Nanobody designs against an IS110 family transposase

The surface covered by the starting nanobody was a largely uncharged patch on an IS110 family transposase from Hyphomicrobiales, formed by the ends of two helices and the loops that follow them. The target sequence may represent just one domain of the protein. All structures and binding effects described here were computed, and none was measured.

Target sequence: MHQDTIGADISKDHIDLHRLPGGERLRIPNDRKGFVAILKWIGGLPIDRIVYEPTGAYHKAFERFMIAQGLPVGVTPPSTDA

Starting nanobody sequence: QVQLVESGGGLVQAGGSLRLSCAVSGRTSNIPTMGWFRQAPGKEREFVATIYVGIGLALYADSVKGRFTISRDTAKNMVFLQMNSLKIEDTALYYCAVRELRIISGSGGYEAIKYWGQGTQVTVSS

Predicted complex (target, then binder):
């Protein structure tokens, strides 16, 4: 509750989000309507990070949108363990 | 550099209203996010309201929804917090905050730099 991190799994047509520590999940389209829905889903609380794995080119629009809003996006290394 | 100066705080009776102002000066060309936070004695600083200026989206903490409104005057580089139906629990030091997006030359990278004002005190009495 005190510190929120948003994880994003970005694909061609969708983005799957999960919030830590609360565990809430959301699937949105990978387009501007979806990006606005992320801002509303965050609920206005200041977040510490939005993180995603660098896969393909499908993250470019998402990244540009979030940066334009001044949000702290970052890249995590691909997971090698489970 | 970005400088923030809050004003409009004071003593007000419960049920009353106040309007806080934040004057934003210095390097103001790229300030995509502006907001208000507060800190009551003995508590951590908490989120009150944020506006995403490029898309005009305003968001609020649940404790203030329906009572507080964030707005801005683009021409004067000001952001406001209209506080209505004030409660004793709203007593706090209120901070203006912004994020500046600064593009790092030569690489296309960026920094999201957060700036805070000094705070303005709001005291709600019974």

Numbering runs sequentially along each chain and follows no antibody scheme. At the start, the binder's CDR1 met the target's Q69 and G70 through P32 and T33. In CDR2, Y52 lay against target L39 and Q69, and L57 against L39. The CDR3 residues L101 and Y110 rested on target I67, and framework F47 on target G44. Every swap was made in the binder, and each design was built from and compared with the best design so far.

Design 1. L57N, in CDR2, made predicted binding weaker. Leucine had rested on the target's helical L39, whereas with asparagine the nanobody could not be placed reliably. A polar amide is presumably a poor partner for that greasy side chain, and the swap was dropped.

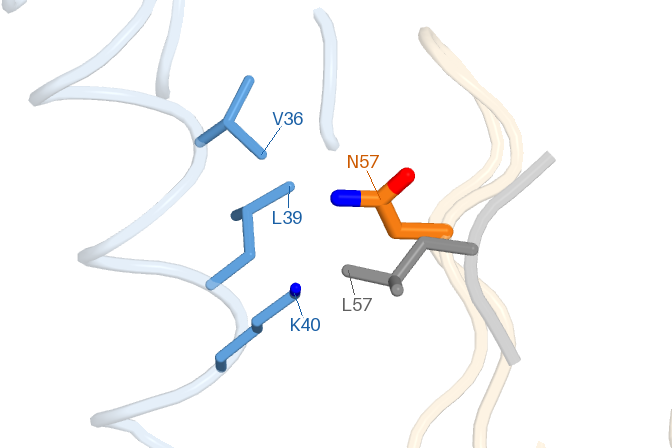
L57N beside target V36, L39 and K40, with the old side chain gray, the new one orange and target residues blue. Each close-up shows one of several predicted models, with close polar atoms joined by dashes; only those that persist from model to model count as bonds in the text.

Design 2. L57D was also a poorer predicted binder than the start, and again no trustworthy pose emerged. Aspartate might have paired with the target's nearby K40, but losing the nonpolar contact with L39 seems to have mattered more. Leucine stayed.

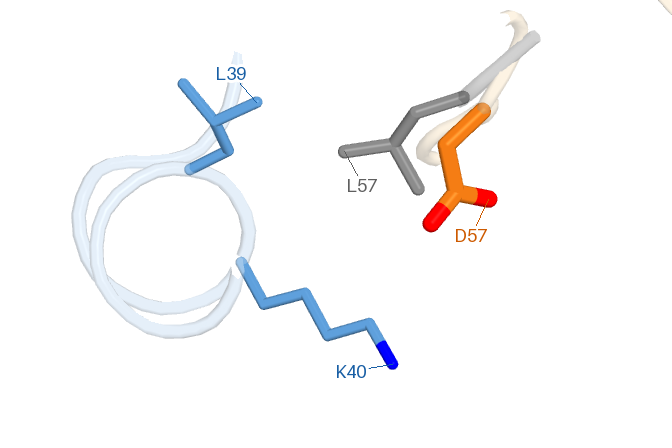
L57D with target L39 and K40.

Design 3. P32N, in CDR1, left the modelled interaction about the same. Asparagine lay against target Q69 and G70 as proline had, and binder Y52 gained a hydrogen bond to the backbone of target G43. The proline ring appeared dispensable, but the swap was not kept.

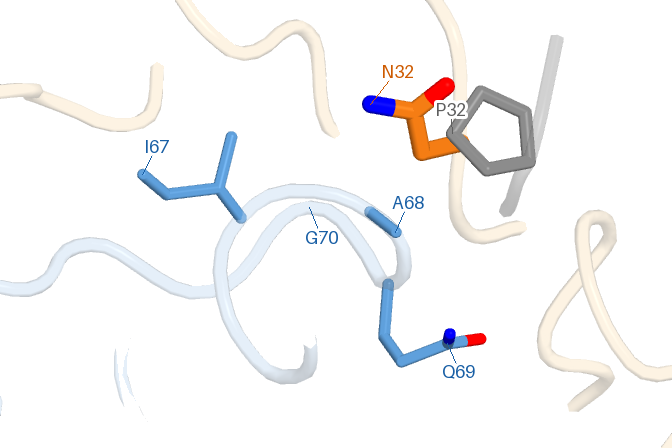
P32N with target I67, A68, Q69 and G70.

Design 4. With K114Y, in CDR3, predicted binding was stronger. Lysine had found no lasting partner, while tyrosine settled against target P46, a familiar pairing of an aromatic face with a proline ring. Elsewhere, binder R45 reached target M1, and binder R99 met target G70 and hydrogen-bonded to its backbone. This became the best design so far.

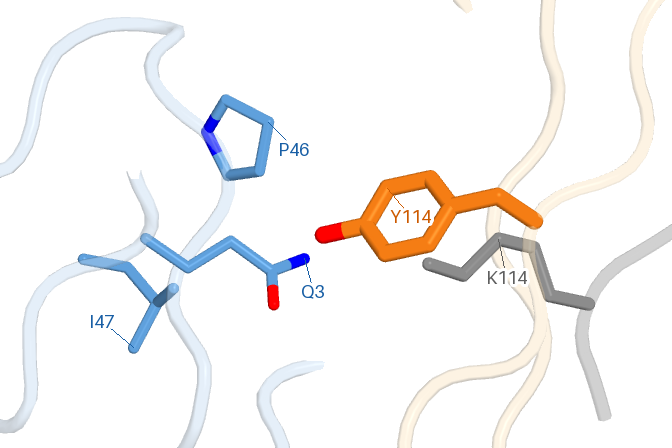
K114Y with target Q3, P46 and I47.

Design 5. E111R, in CDR3, was expected to leave affinity essentially unchanged. Glutamate had only grazed target P72. Arginine formed a salt bridge with target D48 but also lay against the like-charged R49, so attraction and repulsion may have cancelled. Binder Y110 gained contact with P72 as well, but the swap was set aside.

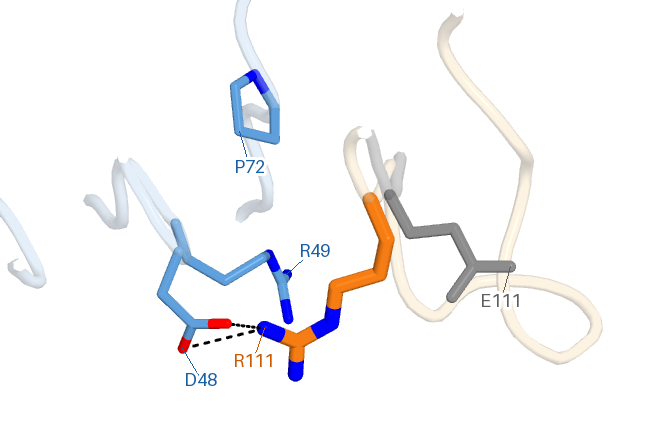
E111R with target D48, R49 and P72.

Design 6. P32M in CDR1, with Y110V and Y114I in CDR3, weakened the modelled interaction. Methionine kept target G70 but lost Q69. Tyrosine 110 had rested on target I67 and shared a backbone hydrogen bond with V73, whereas valine merely brushed that area. Isoleucine lost target P46, and binder R99 and L101 also gave up contacts. Removing both aromatic rings plausibly loosened CDR3, although no swap could be blamed alone. None was kept.

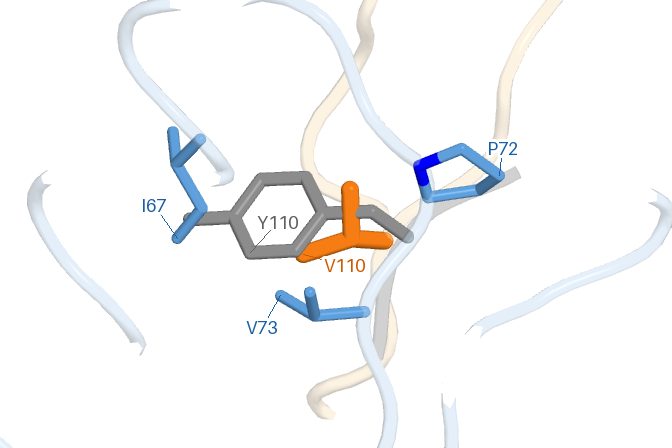
Y110V with target I67, P72 and V73.

Design 7. The CDR3 swaps R99K, L101Q and G108S together were expected to reduce affinity. Lysine lost arginine's hydrogen bond to the target G70 backbone. Leucine had nestled among target I67, G70, L71 and P72; glutamine kept I67 and G70 and hydrogen-bonded to the L71 backbone, but lost P72. Serine, like glycine, only skimmed target V75. The new polar bond apparently did not repay the losses, and all three swaps were discarded.

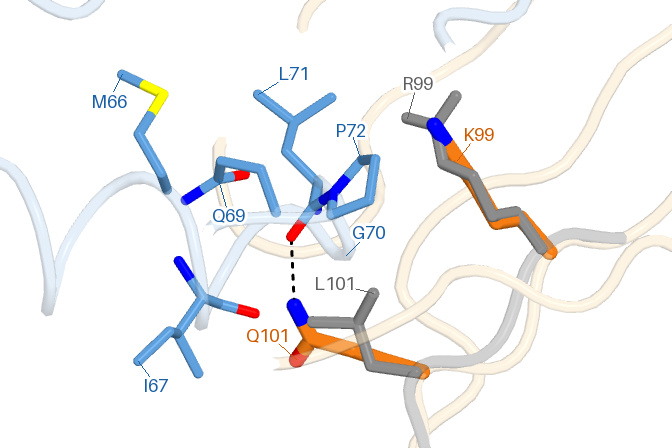
L101Q and R99K with target I67, G70, L71 and P72.

Design 8. P32D in CDR1, plus L101A and A112G in CDR3, gave a much poorer predicted binder. The original residues had covered the target from I67 to P72, with A112 resting on P72. No dependable pose was found for the new design, so its contacts could not be read. Lost nonpolar bulk and the added negative charge were both possible causes, and design 4 remained the best design so far.

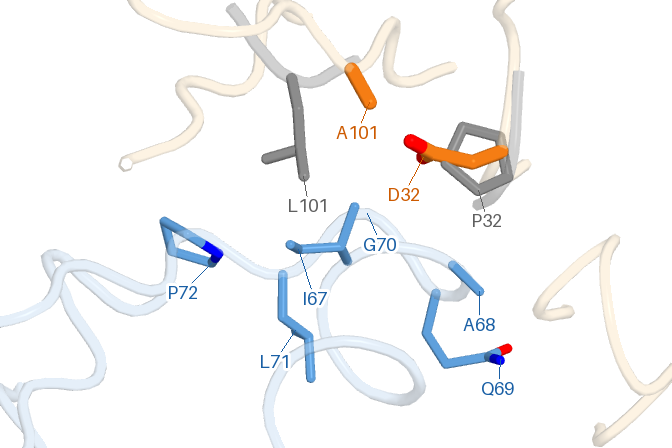
P32D and L101A with target I67 and Q69 to P72.

Design 9. P32K in CDR1, G54A in CDR2 and E111R in CDR3 made the modelled interaction stronger. Lysine kept the contacts with target Q69 and G70, alanine came lightly against A68 and Q69 where glycine had no steady partner, and arginine only grazed P72. Binder R99 gained a hydrogen bond to the target Q69 backbone as T33 lost its own, and R99 sat less closely on G70. Lysine may suit the end of this helix, where backbone carbonyls carry partial negative charge, but its share of the gain was not isolated. All three swaps were carried forward.

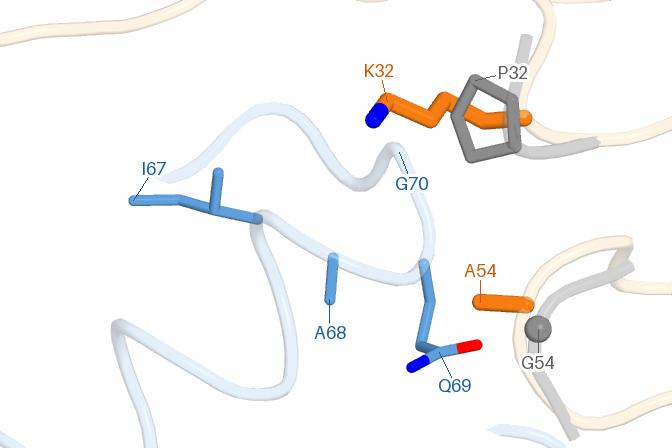
P32K and G54A with target I67, A68, Q69 and G70.

Design 10. After R99Q, in CDR3, predicted binding was much stronger. Arginine had hydrogen-bonded to the backbone of target Q69 and G70, and glutamine kept only the bond to G70. The new contacts lay elsewhere: binder F47 met target L45, and binder T50 and L59 met G44. The shorter, neutral side chain may have let the nanobody settle closer to that loop. This became the best design so far.

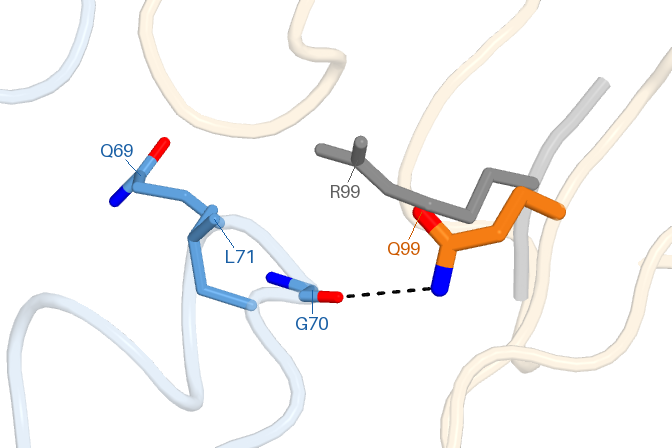
R99Q with target Q69, G70 and L71.

Design 11. Y52L and A54T in CDR2, with Y110L in CDR3, were expected to reduce affinity sharply. Y52 had spanned target L39 and Q69, A54 had sat lightly by A68, and Y110 had covered I67 and P72 while bonding to the V73 backbone. The altered nanobody had no convincing placement. Shrinking both tyrosines or crowding position 54 could have been responsible, and the swaps were dropped.

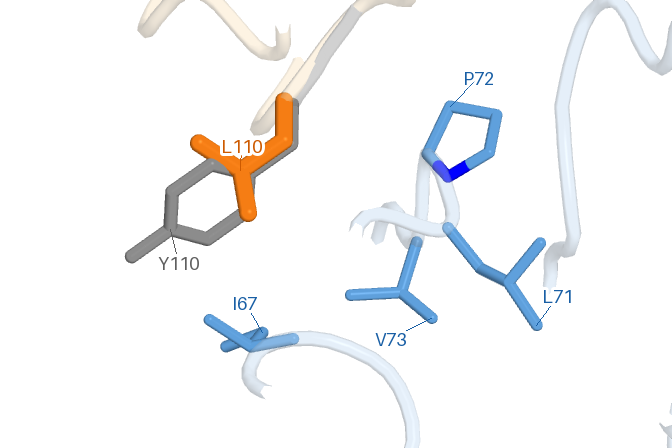
Y110L with target I67, L71, P72 and V73.

Design 12. Y52I, in CDR2, was about as good a predicted binder as design 10. Isoleucine retained target L39 and Q69, suggesting that nonpolar bulk could stand in for the ring. Binder Y110 gained a backbone hydrogen bond to target R49 but left P72, while binder K32 and L59 lost Q69 and K40, respectively. Tyrosine was retained.

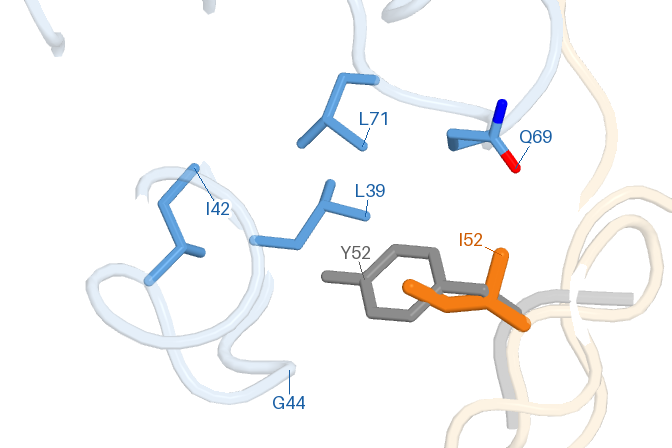
Y52I with target L39, I42, G44, Q69 and L71.

Design 13. The modelled interaction got weaker with L57K, in CDR2. Leucine had lain against target L39 and K40; lysine moved to V36 and brought its positive charge near K40. Binder T50 and L59 lost target G44, although Q99 drew closer to G70. Repulsion and the lost leucine contacts probably both counted, so the swap was not kept.

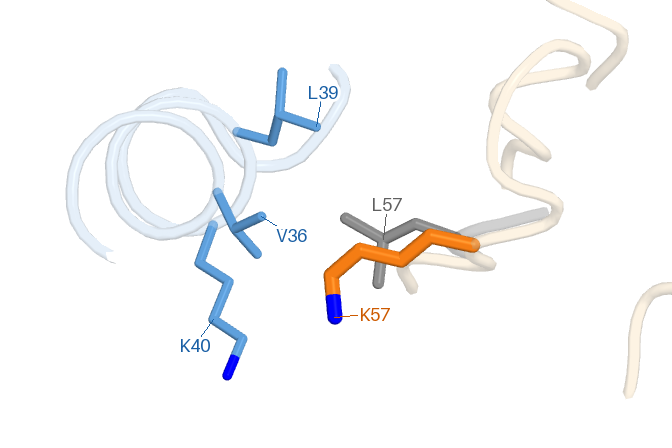
L57K with target V36, L39 and K40.

Design 14. Y52S and A54M in CDR2, with Y114R in CDR3, made predicted binding far weaker. Serine hydrogen-bonded to target Q69 but no longer covered L39. Methionine made fuller contact with target A68 than alanine had, and arginine still reached P46. Binder K32 lost target Q69, and L57 lost K40. Uncovering L39 was a plausible cause, though not separable from the other changes. None was carried forward.

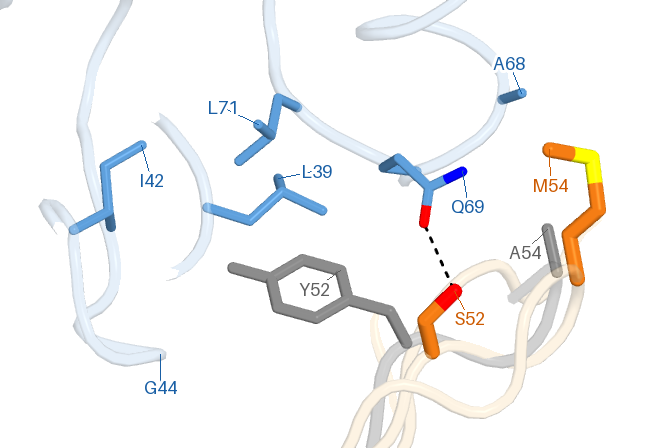
Y52S and A54M with target L39, A68 and Q69.

Design 15. Y114S, in CDR3, gave a poorer predicted binder. Serine lost tyrosine's contact with target P46, and binder Q99 lost its hydrogen bond to the G70 backbone. This mirrored design 4 and suggested that the ring also helps hold CDR3 in position. Tyrosine stayed.

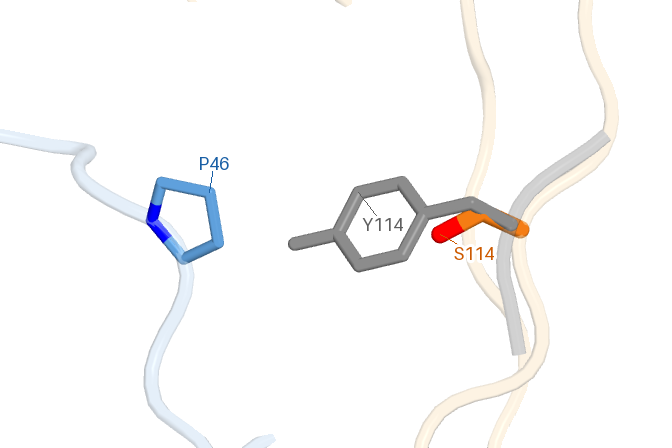
Y114S with target P46.

Design 16. G108V, in CDR3, made little difference to predicted binding. Glycine had shared a backbone hydrogen bond with target V75, while valine's backbone bonded to R49 instead. One bond seems to have replaced the other, and glycine was kept.

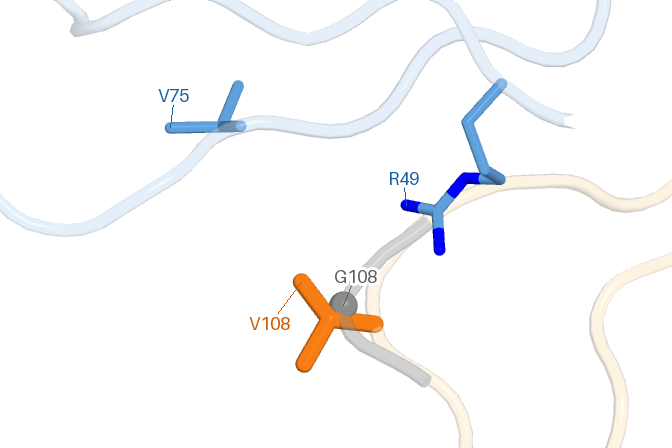
G108V with target R49 and V75.

Design 17. With R111G, in CDR3, the modelled interaction held roughly steady. Arginine had by now come to lie against target R49, whereas glycine only brushed P72, which binder Y110 no longer covered. Relief of charge repulsion may have offset the lost contacts. As in design 5, this side chain seemed to matter little, and arginine remained.

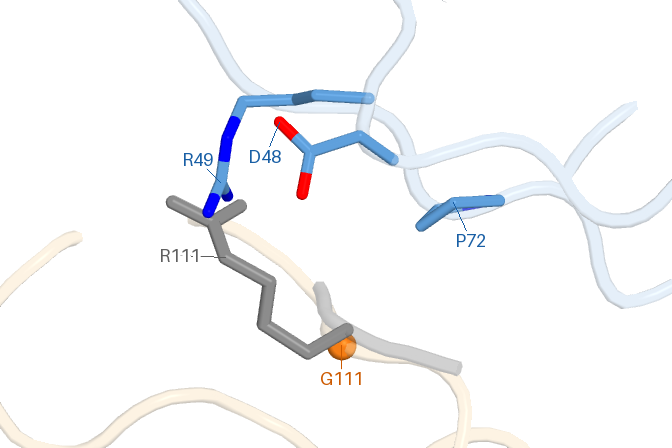
R111G with target D48, R49 and P72.

Design 18. L57Y, in CDR2, was expected to reduce affinity. Tyrosine kept target L39 and added V36 but lost K40, and binder F47, T50 and L59 lost their contacts with target G44 and L45. The larger ring may have propped the nanobody away from that loop. Leucine again stayed.

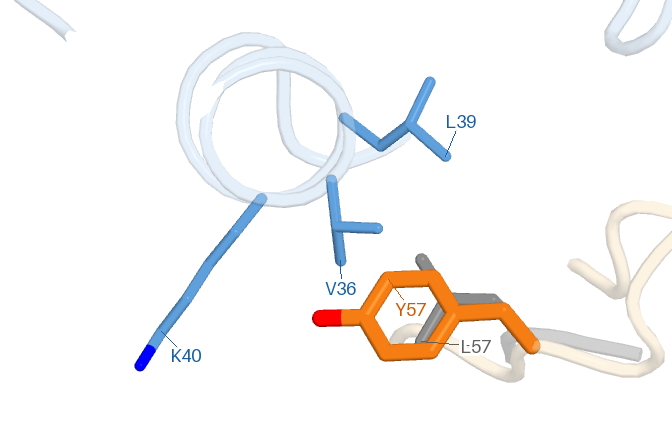
L57Y with target V36, L39 and K40.

Design 19. K32E, in CDR1, made for a far poorer predicted binder. Glutamate still lay against target Q69 and G70, so its own contacts did not explain the drop. A negative charge was probably unwelcome near the carbonyls at the helix end. Binder Y52, L59 and L101 lost target Q69, G44 and L71, respectively, though Y110 gained a backbone hydrogen bond to R49. The swap was discarded.

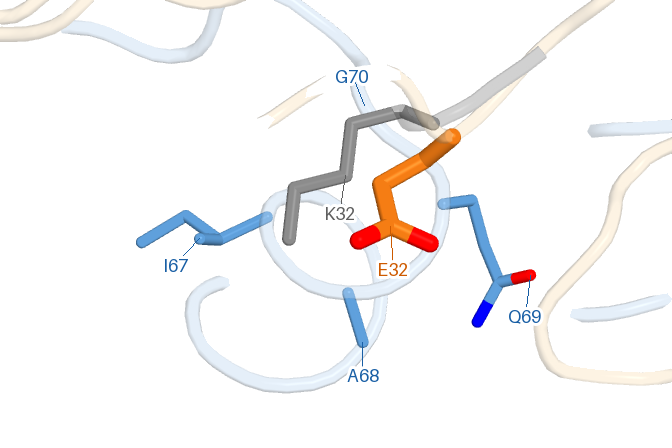
K32E with target I67, A68, Q69 and G70.

The best design overall was design 10, which carried P32K, G54A, R99Q, E111R and K114Y. It was a far better predicted binder than the start, and its interface was modelled with confidence.

Final nanobody sequence: QVQLVESGGGLVQAGGSLRLSCAVSGRTSNIKTMGWFRQAPGKEREFVATIYVAIGLALYADSVKGRFTISRDTAKNMVFLQMNSLKIEDTALYYCAVQELRIISGSGGYRAIYYWGQGTQVTVSS

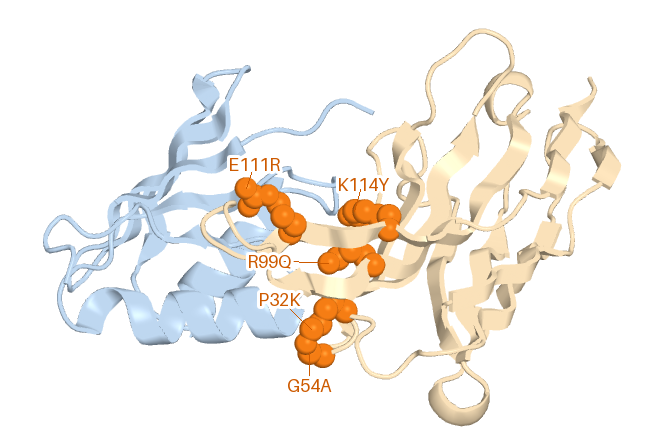
The whole final complex, with the target pale blue, the binder pale orange and side chains that differ from the start as orange spheres.

Against this target, the predictions favored nonpolar cover for exposed hydrophobic residues, together with hydrogen bonds to backbone. At target L39, they preferred leucine at binder position 57 over the polar, charged and aromatic alternatives tried, with tyrosine or isoleucine at 52. At target P46, they favored tyrosine at 114 over lysine or serine. Binder L101 and Y110 covered target I67 and P72, and every design that replaced either fared worse, though always with other swaps present.

Around target Q69 and G70, the predictions favored glutamine over arginine at binder position 99, a change that came with closer contact along target G44 and L45. Lysine at 32 and alanine at 54 belonged to the best combination, while 108 and 111 tolerated the single swaps tried. The changes to avoid, by these predictions, were a negative charge at 32, a charge of either sign at 57, and trading nonpolar cover for small or polar side chains.